An asparagine on one of the target's helices lay at the center of this site, ringed by nanobody side chains, with a tryptophan two turns away. The target was a dynactin domain-containing protein from Spirurina, possibly just one domain of it. All structures and outcomes here were computational predictions, not measurements.

Target sequence: MRREHVTKSHKAEQWAQCAKFNYLLNALECVLRKFESAVQHCSVERLSRLAQLQLEMAAQERMIDQYIDLLKTDHLDENTSSANLEKGITYFQELFGILI

Starting nanobody: QVQLVESGGGSVQAGGSLRLSCAASGSTSGIQLMGWFRQAPGKEREGVAALLTNFGGTYYADSVKGRFTVSLDNAKNTVYLQMNSLKPEDTALYYCAALVAIRTGTGGNGLRWYWGQGTQVTVSA

Predicted starting complex, target first:
């Protein structure tokens, strides 16, 4: 893209990574909220799986809080990996499809 | 497609203030970040200030910290730059910019920069 040549400054790259995390964090929160809603309507057979899922979801919420803090305090840069967020999104999206 | 329209530029003496506005229209739901860049003649375009649409992140170039404030009116999809204590070195063409989440190719998500046409700010000694 022609404008990428003009915006190759450190700020432009840094802000792009922050925007990526903004998107990924919102996506992960969205999928977790869909799970919370779906759990309200689960059968008794699925309730034992639910306890394990709630532990996994709590770990994701803690990770989300950590990344939100990095964004708010300007401690996130272009080298901060988004892999853990991407894995979380994929994991819960695939699991949601199995349970529906 | 996102369109960005800047306004509020002009001429002011050193120490003065200006407020820039940028209205976003079109497919705005994917916007992740909005902000301001500037370019003086013969220099590279540099980031000035930006904010995230969620989670509270705001960012500034060191040269403008304490003097400039970026803010967003979500209801109007409009980002503002309040510029106080202006200096001659702030003279530049100021561009509104947005980073928008889009799908690229056959399955990837990417971010794409969209740019306004720019509004001139001139600060005289």
């Amino acid at each position: 893209m022609r404008r990428e040549h003009v915006t190759k400054s450190h700020k432009a790259e840094q802000w792009a990574q922050c925007a990526k995390f903004n998107y990924l964090l919102n996506a992960l929160e969205c999928v977790l909220r869909k799970f919370e809603s779906a759990v309200q309507h689960c059968s008794v057979e699925r309730l034992s799986r639910l306890a394990q899922l709630q532990l996994e979801m709590a770990a994701q919420e803690r990770m989300i809080d950590q990344y939100i803090d990095l964004l708010k305090t300007d401690h996130l840069d272009e080298n901060t990996s988004s892999a853990n967020l991407e894995k979380g999104i994929t994991y819960f999206q695939e699991l949601f499809g199995i349970l529906i | 497609q996102v369109q960005l329209v800047e306004s509020g530029g002009g001429s002011v003496q050193a120490g003065g203030s200006l407020r820039l506005s940028c209205a976003a229209s079109g497919s705005t739901s994917g916007i992740q970040l909005m902000g301001w860049f500037r370019q003086a003649p013969g220099k590279e375009r540099e980031g000035v200030a930006a904010l995230l649409t969620n989670f509270g992140g705001t960012y500034y170039a060191d040269s403008v910290k304490g003097r400039f404030t970026v803010s967003l009116d979500n209801a109007k999809n409009t980002v503002y730059l309040q510029m106080n204590s202006l200096k001659p070195e702030d003279t530049a063409l100021y561009y509104c910019a947005a980073l928008v989440a889009i799908r690229t190719g056959t399955g990837g998500n990417g971010l794409r920069w969209y740019w306004g046409q720019g509004t001139q700010v001139t600060v005289s000694a």

Numbering is sequential along each chain and follows no antibody scheme. Each variant was built on, and compared with, the current lead, initially the starting nanobody.

## Variant 1

Three nanobody residues changed: Leu33 to Trp in CDR1, Phe55 to His in CDR2 and Asn109 to Val in CDR3. Leu33 had rested on target Trp15 and Ala19, and Phe55 on target Asn22, Leu25, Asn26, Glu29 and Ile68; Asn109 had no stable contact. The set was predicted to be very harmful. No reliable pose emerged, and no single mutation could be blamed.

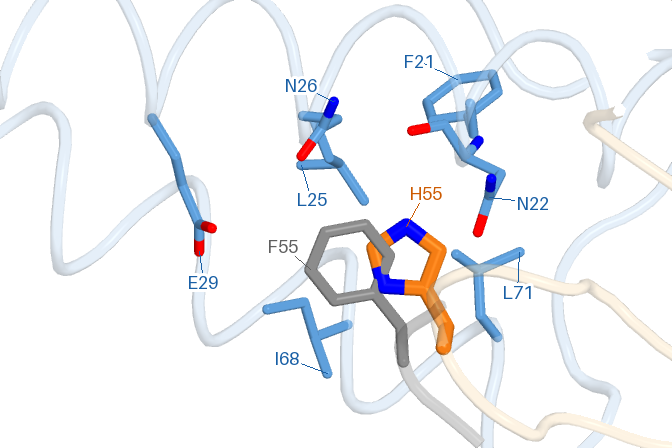
Phe55 to His, overlaid on the earlier pose near target Asn22, Leu25 and Glu29, with the old side chain gray, the new one orange and target residues blue. Here and below, any dashes link polar atoms that lie close in one sampled model; the text goes by what most predictions agree on, which may be fewer bonds.

## Variant 2

Gln32 (CDR1), Tyr59 (CDR2) and Trp113 (CDR3) each went to Thr. On the target, Gln32 had packed against Ala19 and Tyr23 and hydrogen-bonded to Asn22 and the Tyr23 backbone. Tyr59 had touched Trp15, Cys18 and Asp74 and bonded to the Leu71 backbone, while Trp113 covered Ala12. Together the mutations were expected to hurt badly. The complex could not be modelled with confidence, perhaps because threonines were too short to replace those contacts.

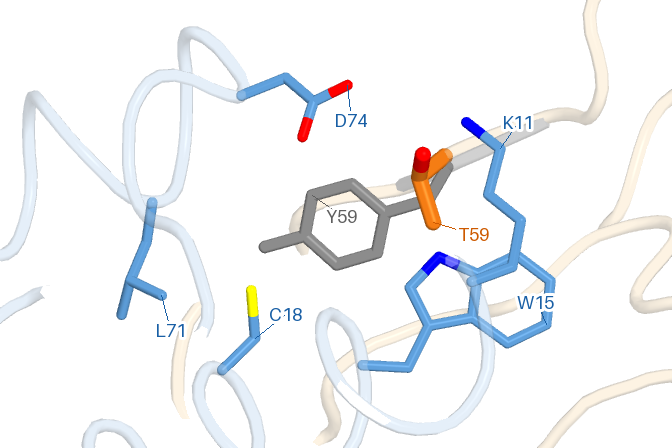
Tyr59 to Thr, overlaid on the earlier pose near target Trp15, Cys18, Leu71 and Asp74.

## Variant 3

Ala50 to Ser altered a CDR2 residue lying against target Trp15. This was predicted to be harmful. The nanobody took a different pose, with Ser50 only grazing target Trp15 and Ala19. A hydroxyl probably suited this nonpolar contact less than a plain methyl.

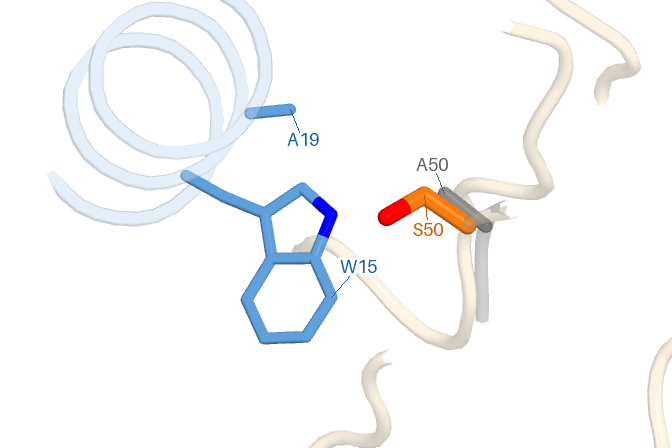
Ala50 to Ser near target Trp15 and Ala19, with the old binder overlaid on the new pose.

## Variant 4

Phe55 to Tyr added a hydroxyl to the ring lying among target Asn22, Leu25, Asn26, Glu29 and Ile68. The mutation was expected to help, and it became the current lead. Tyr55 kept most of the packing and hydrogen-bonded to target Glu29 and the Asn26 backbone, while nanobody Asn54 gained packing on target Asn22. Tyrosine likely served both the greasy and polar parts of this patch.

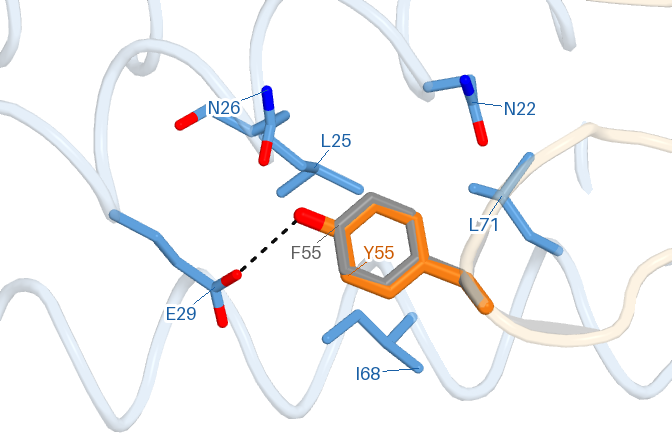
Phe55 to Tyr beside target Leu25, Asn26, Glu29 and Ile68.

## Variant 5

Leu52 to Pro replaced a CDR2 side chain nestled against target Cys18, Asn22 and Leu71. It was predicted to be very harmful, leaving no dependable pose. Proline may have removed packing and distorted the loop.

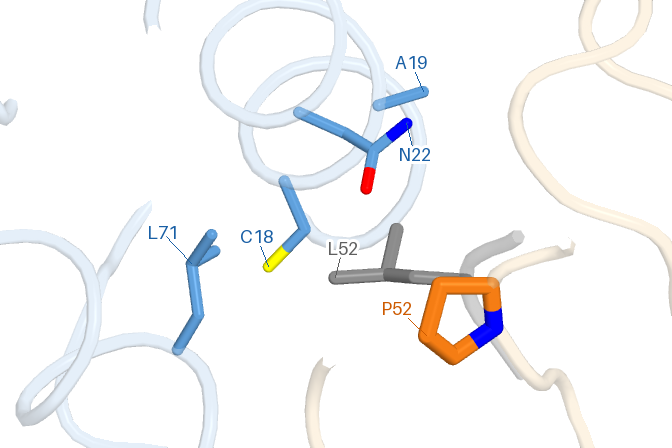
Leu52 to Pro, overlaid on the earlier pose near target Cys18, Asn22 and Leu71.

## Variant 6

In CDR3, Leu111 to Ile reshaped a side chain resting on target Lys20. Predicted to be helpful, this variant became the current lead. Ile111 touched target Ala19 as well as Lys20, although nanobody Leu33 lost its own Ala19 contact. Isoleucine's branching may have fitted the helix better, but this swap of contacts did not clearly explain the gain.

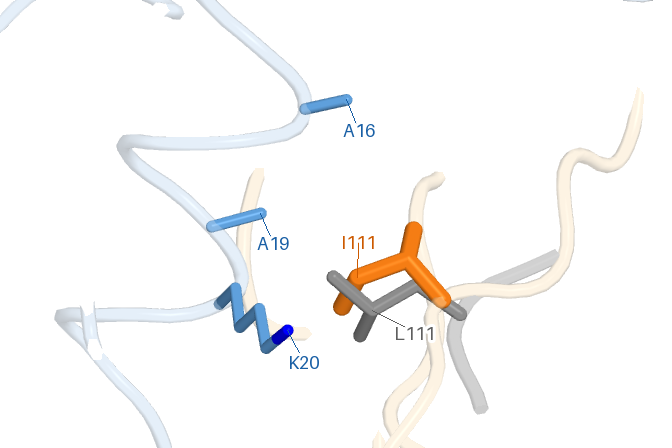
Leu111 to Ile beside target Ala16, Ala19 and Lys20.

## Variant 7

Tyr55 to Arg put a positive charge in place of the ring that packed on target Leu25 and Ile68 and bonded to Glu29. The change was expected to hurt. Arg55 formed a salt bridge with target Glu29 and hydrogen bonds to Asn22 and Asn26, but left Leu25. Nanobody Gln32 and Asn54 gained bonds to target Asn26, while Thr53 and the Asn54 backbone lost theirs to Asn22. The new polar contacts apparently did not repay those losses.

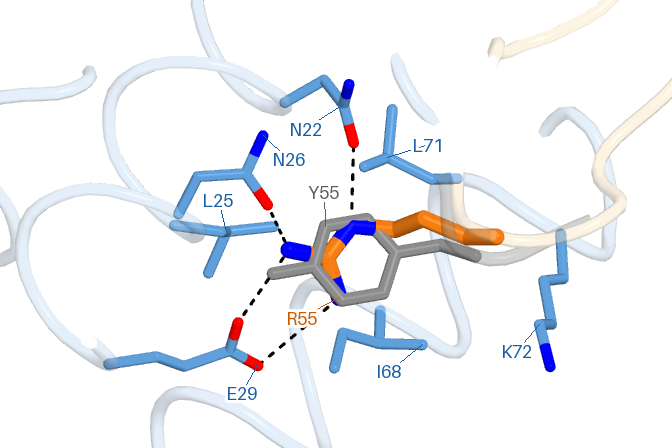
Tyr55 to Arg beside target Asn22, Asn26 and Glu29.

## Variant 8

Tyr55 to Lys set a slimmer cation against the same target patch of Leu25, Glu29 and Ile68. This was predicted to be very harmful. Lys55 paired with target Glu29, bonded to Asn26 and touched Ile68, but the pose shifted and the same Asn22 bonds vanished. The ring had probably helped hold CDR2 in place.

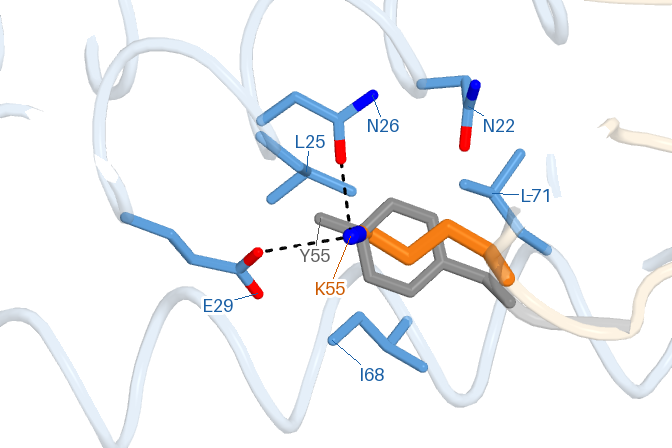
Tyr55 to Lys beside target Asn26, Glu29 and Ile68.

## Variant 9

Leu52 to Phe enlarged the side chain touching target Cys18, Asn22 and Leu71. It was expected to hurt severely, and no trustworthy pose was found. With proline also faring poorly, the spot seemed to need leucine's size and shape.

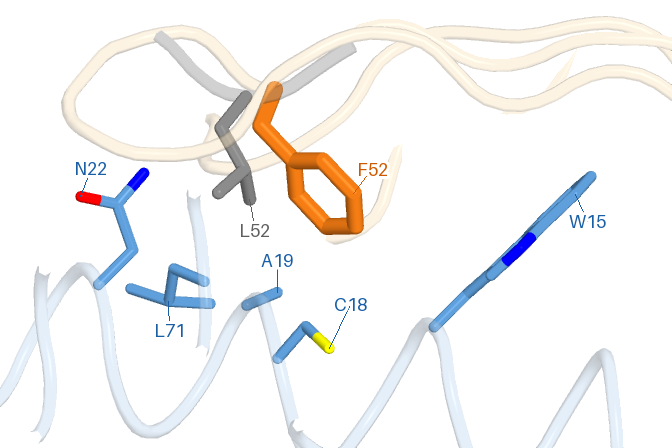
Leu52 to Phe near target Cys18, Asn22 and Leu71.

## Variant 10

Gln32 to Ile removed the amide from a residue bonded to target Asn22 and the Tyr23 backbone. The mutation was predicted to be very harmful. The placement became uncertain, plausibly because isoleucine's side chain cannot form hydrogen bonds.

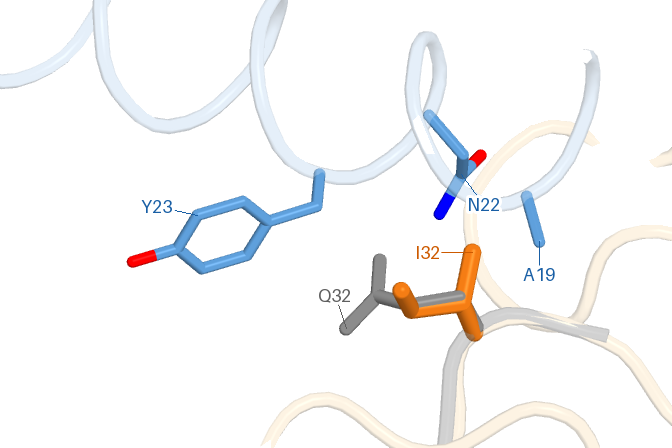
Gln32 to Ile, overlaid on the earlier pose near target Ala19, Asn22 and Tyr23.

## Variant 11

Leu99 to Val, Gly107 to Asn and Asn109 to Ser all fell in CDR3. Leu99 had packed on target Ala16 and Ala19, Gly107 had no lasting contact, and Asn109 brushed target Lys20, Tyr23 and Leu24. The trio was expected to help and became the current lead. On the target, Val99 kept only Ala19, Ser109 settled on Tyr23, and Ile111 traded Ala19 for Ala16; Asn107 made no stable contact. The loop may have seated better, though no mutation could be credited alone.

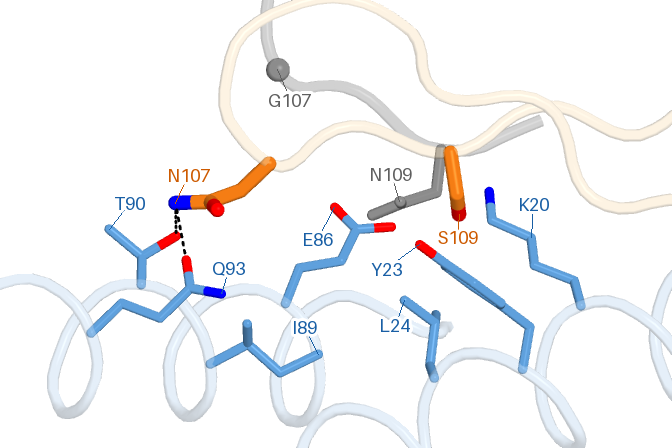
Asn109 to Ser and Gly107 to Asn, with target Lys20, Tyr23 and Leu24.

## Variant 12

This variant combined Leu33 to Lys, Tyr55 to Asp and Val99 to Leu. The old residues had contacted target Trp15, the patch around Glu29, and Ala19, respectively. The combination was predicted to be very harmful. In a different pose, Lys33 bonded to the backbone of target Val39, Gln40 and Cys42, Leu99 skimmed Val39 and Leu47, and Asp55 held no steady contact. Charges facing target Trp15 and Glu29 may have disfavored the original site.

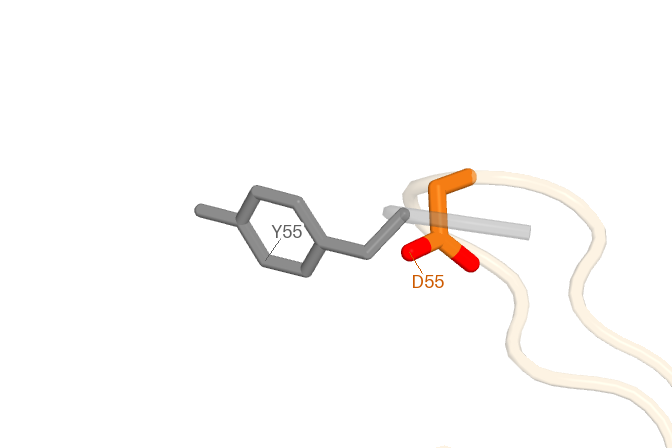
Tyr55 to Asp, with the old binder overlaid on the new pose and no target residue close enough to draw.

## Variant 13

Leu33 to Asn placed a polar group of similar size where leucine met target Trp15. This was expected to hurt greatly. No convincing pose remained, suggesting that the tryptophan needed a nonpolar partner of suitable shape.

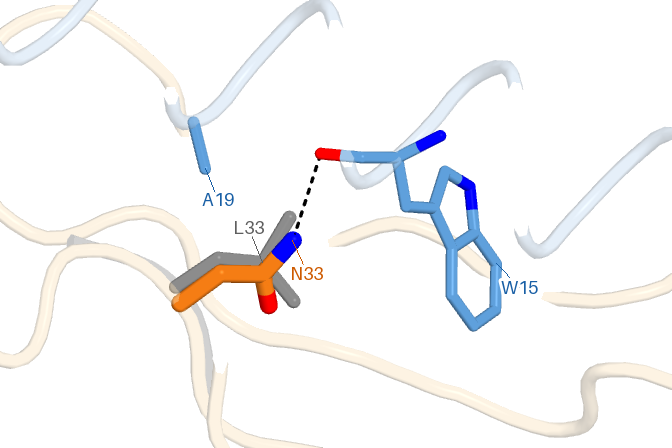
Leu33 to Asn near target Trp15 and Ala19.

## Variant 14

Ser109 to Pro changed the CDR3 residue resting on target Tyr23. It was predicted to be harmless but no real gain, so the current lead stood. Pro109 spread across target Lys20, Tyr23 and Leu24, while nanobody Ile111 lost target Ala16. These effects may have cancelled.

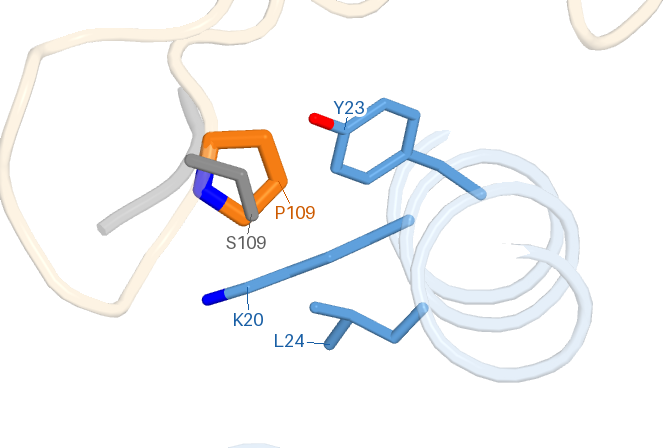
Ser109 to Pro beside target Lys20, Tyr23 and Leu24.

## Variant 15

Gly57 to Arg in CDR2 accompanied Ser109 to Phe and Trp113 to Arg. On the target, Gly57 had grazed Leu71 and Lys72, Ser109 had touched Tyr23, and Trp113 had covered Ala12 and Ala16. The set was expected to hurt badly. Arg57 bonded to the target's Leu71 backbone and formed a salt bridge with Asp74, and Phe109 reached Leu24, Glu86 and Ile89. However, Arg113 hardly met the helix, Tyr59 lost its Leu71 bond, and Ile111 left Ala16. Those losses may have outweighed the additions.

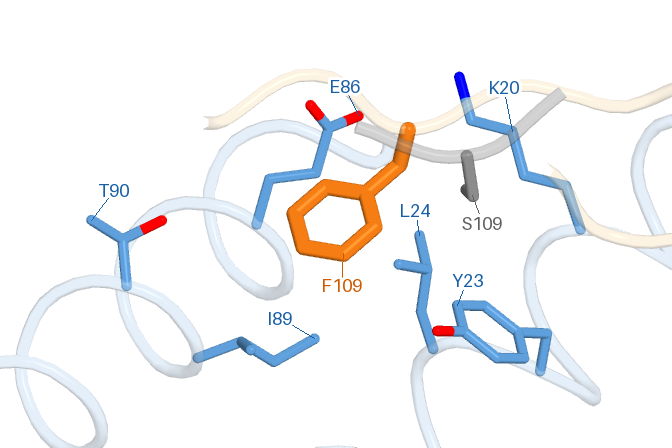
Ser109 to Phe beside target Tyr23, Leu24, Glu86 and Ile89.

## Variant 16

Tyr55 to Leu, Ser109 to Glu and Ile111 to Leu replaced residues touching, in turn, the target's Glu29 patch, Tyr23, and Ala16 with Lys20. Jointly they were predicted to be very harmful. Leu111 kept its contacts, but Glu109 held none and Leu55 lost target Glu29 and Ile68. Leu55's backbone bonded to target Asn22, while Thr53 and the Asn54 backbone let go of it. Losing the ring probably contributed, though its effect was not isolated.

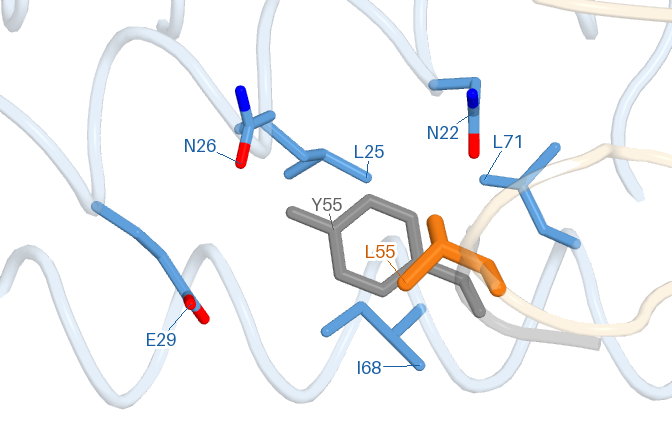
Tyr55 to Leu beside target Asn22, Leu25, Glu29 and Ile68.

## What the predictions favored

Variant 11 was the best design, predicted to be far better than the start, with a confidently modelled interface. It carried Phe55 to Tyr, Leu99 to Val, Gly107 to Asn, Asn109 to Ser and Leu111 to Ile.

Final nanobody: QVQLVESGGGSVQAGGSLRLSCAASGSTSGIQLMGWFRQAPGKEREGVAALLTNYGGTYYADSVKGRFTVSLDNAKNTVYLQMNSLKPEDTALYYCAAVVAIRTGTNGSGIRWYWGQGTQVTVSA

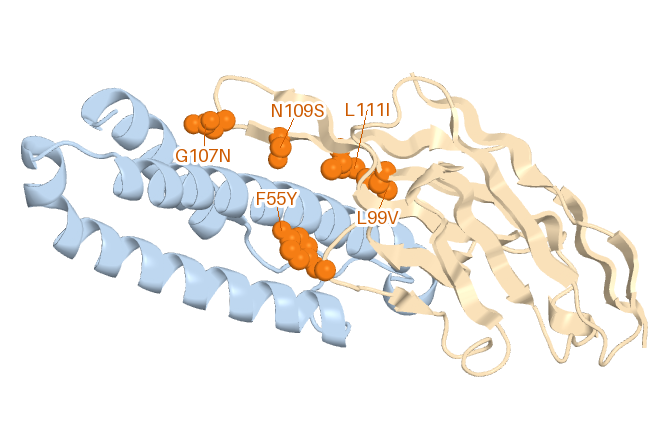
The final complex, with the target pale blue, the nanobody pale orange and side chains that differ from the start as orange spheres.

The predictions favored hydrogen-bonding partners around target Asn22, supplied by nanobody Gln32, Thr53 and Asn54. At target Trp15 they favored nonpolar packing from Leu33 and Ala50, alongside Phe37 and Tyr59, which were never tested singly. Position 52 suited leucine against target Cys18 and Leu71. Position 55 did best with tyrosine, covering target Leu25 and Ile68 while bonding to Glu29. In CDR3, isoleucine was preferred to leucine at 111, and serine or proline served at 109.

The predictions disfavored polar residues at 33 or 50, isoleucine at 32, and proline or phenylalanine at 52. They also argued against trading the ring at 55 for a positive charge, even when that gained a salt bridge.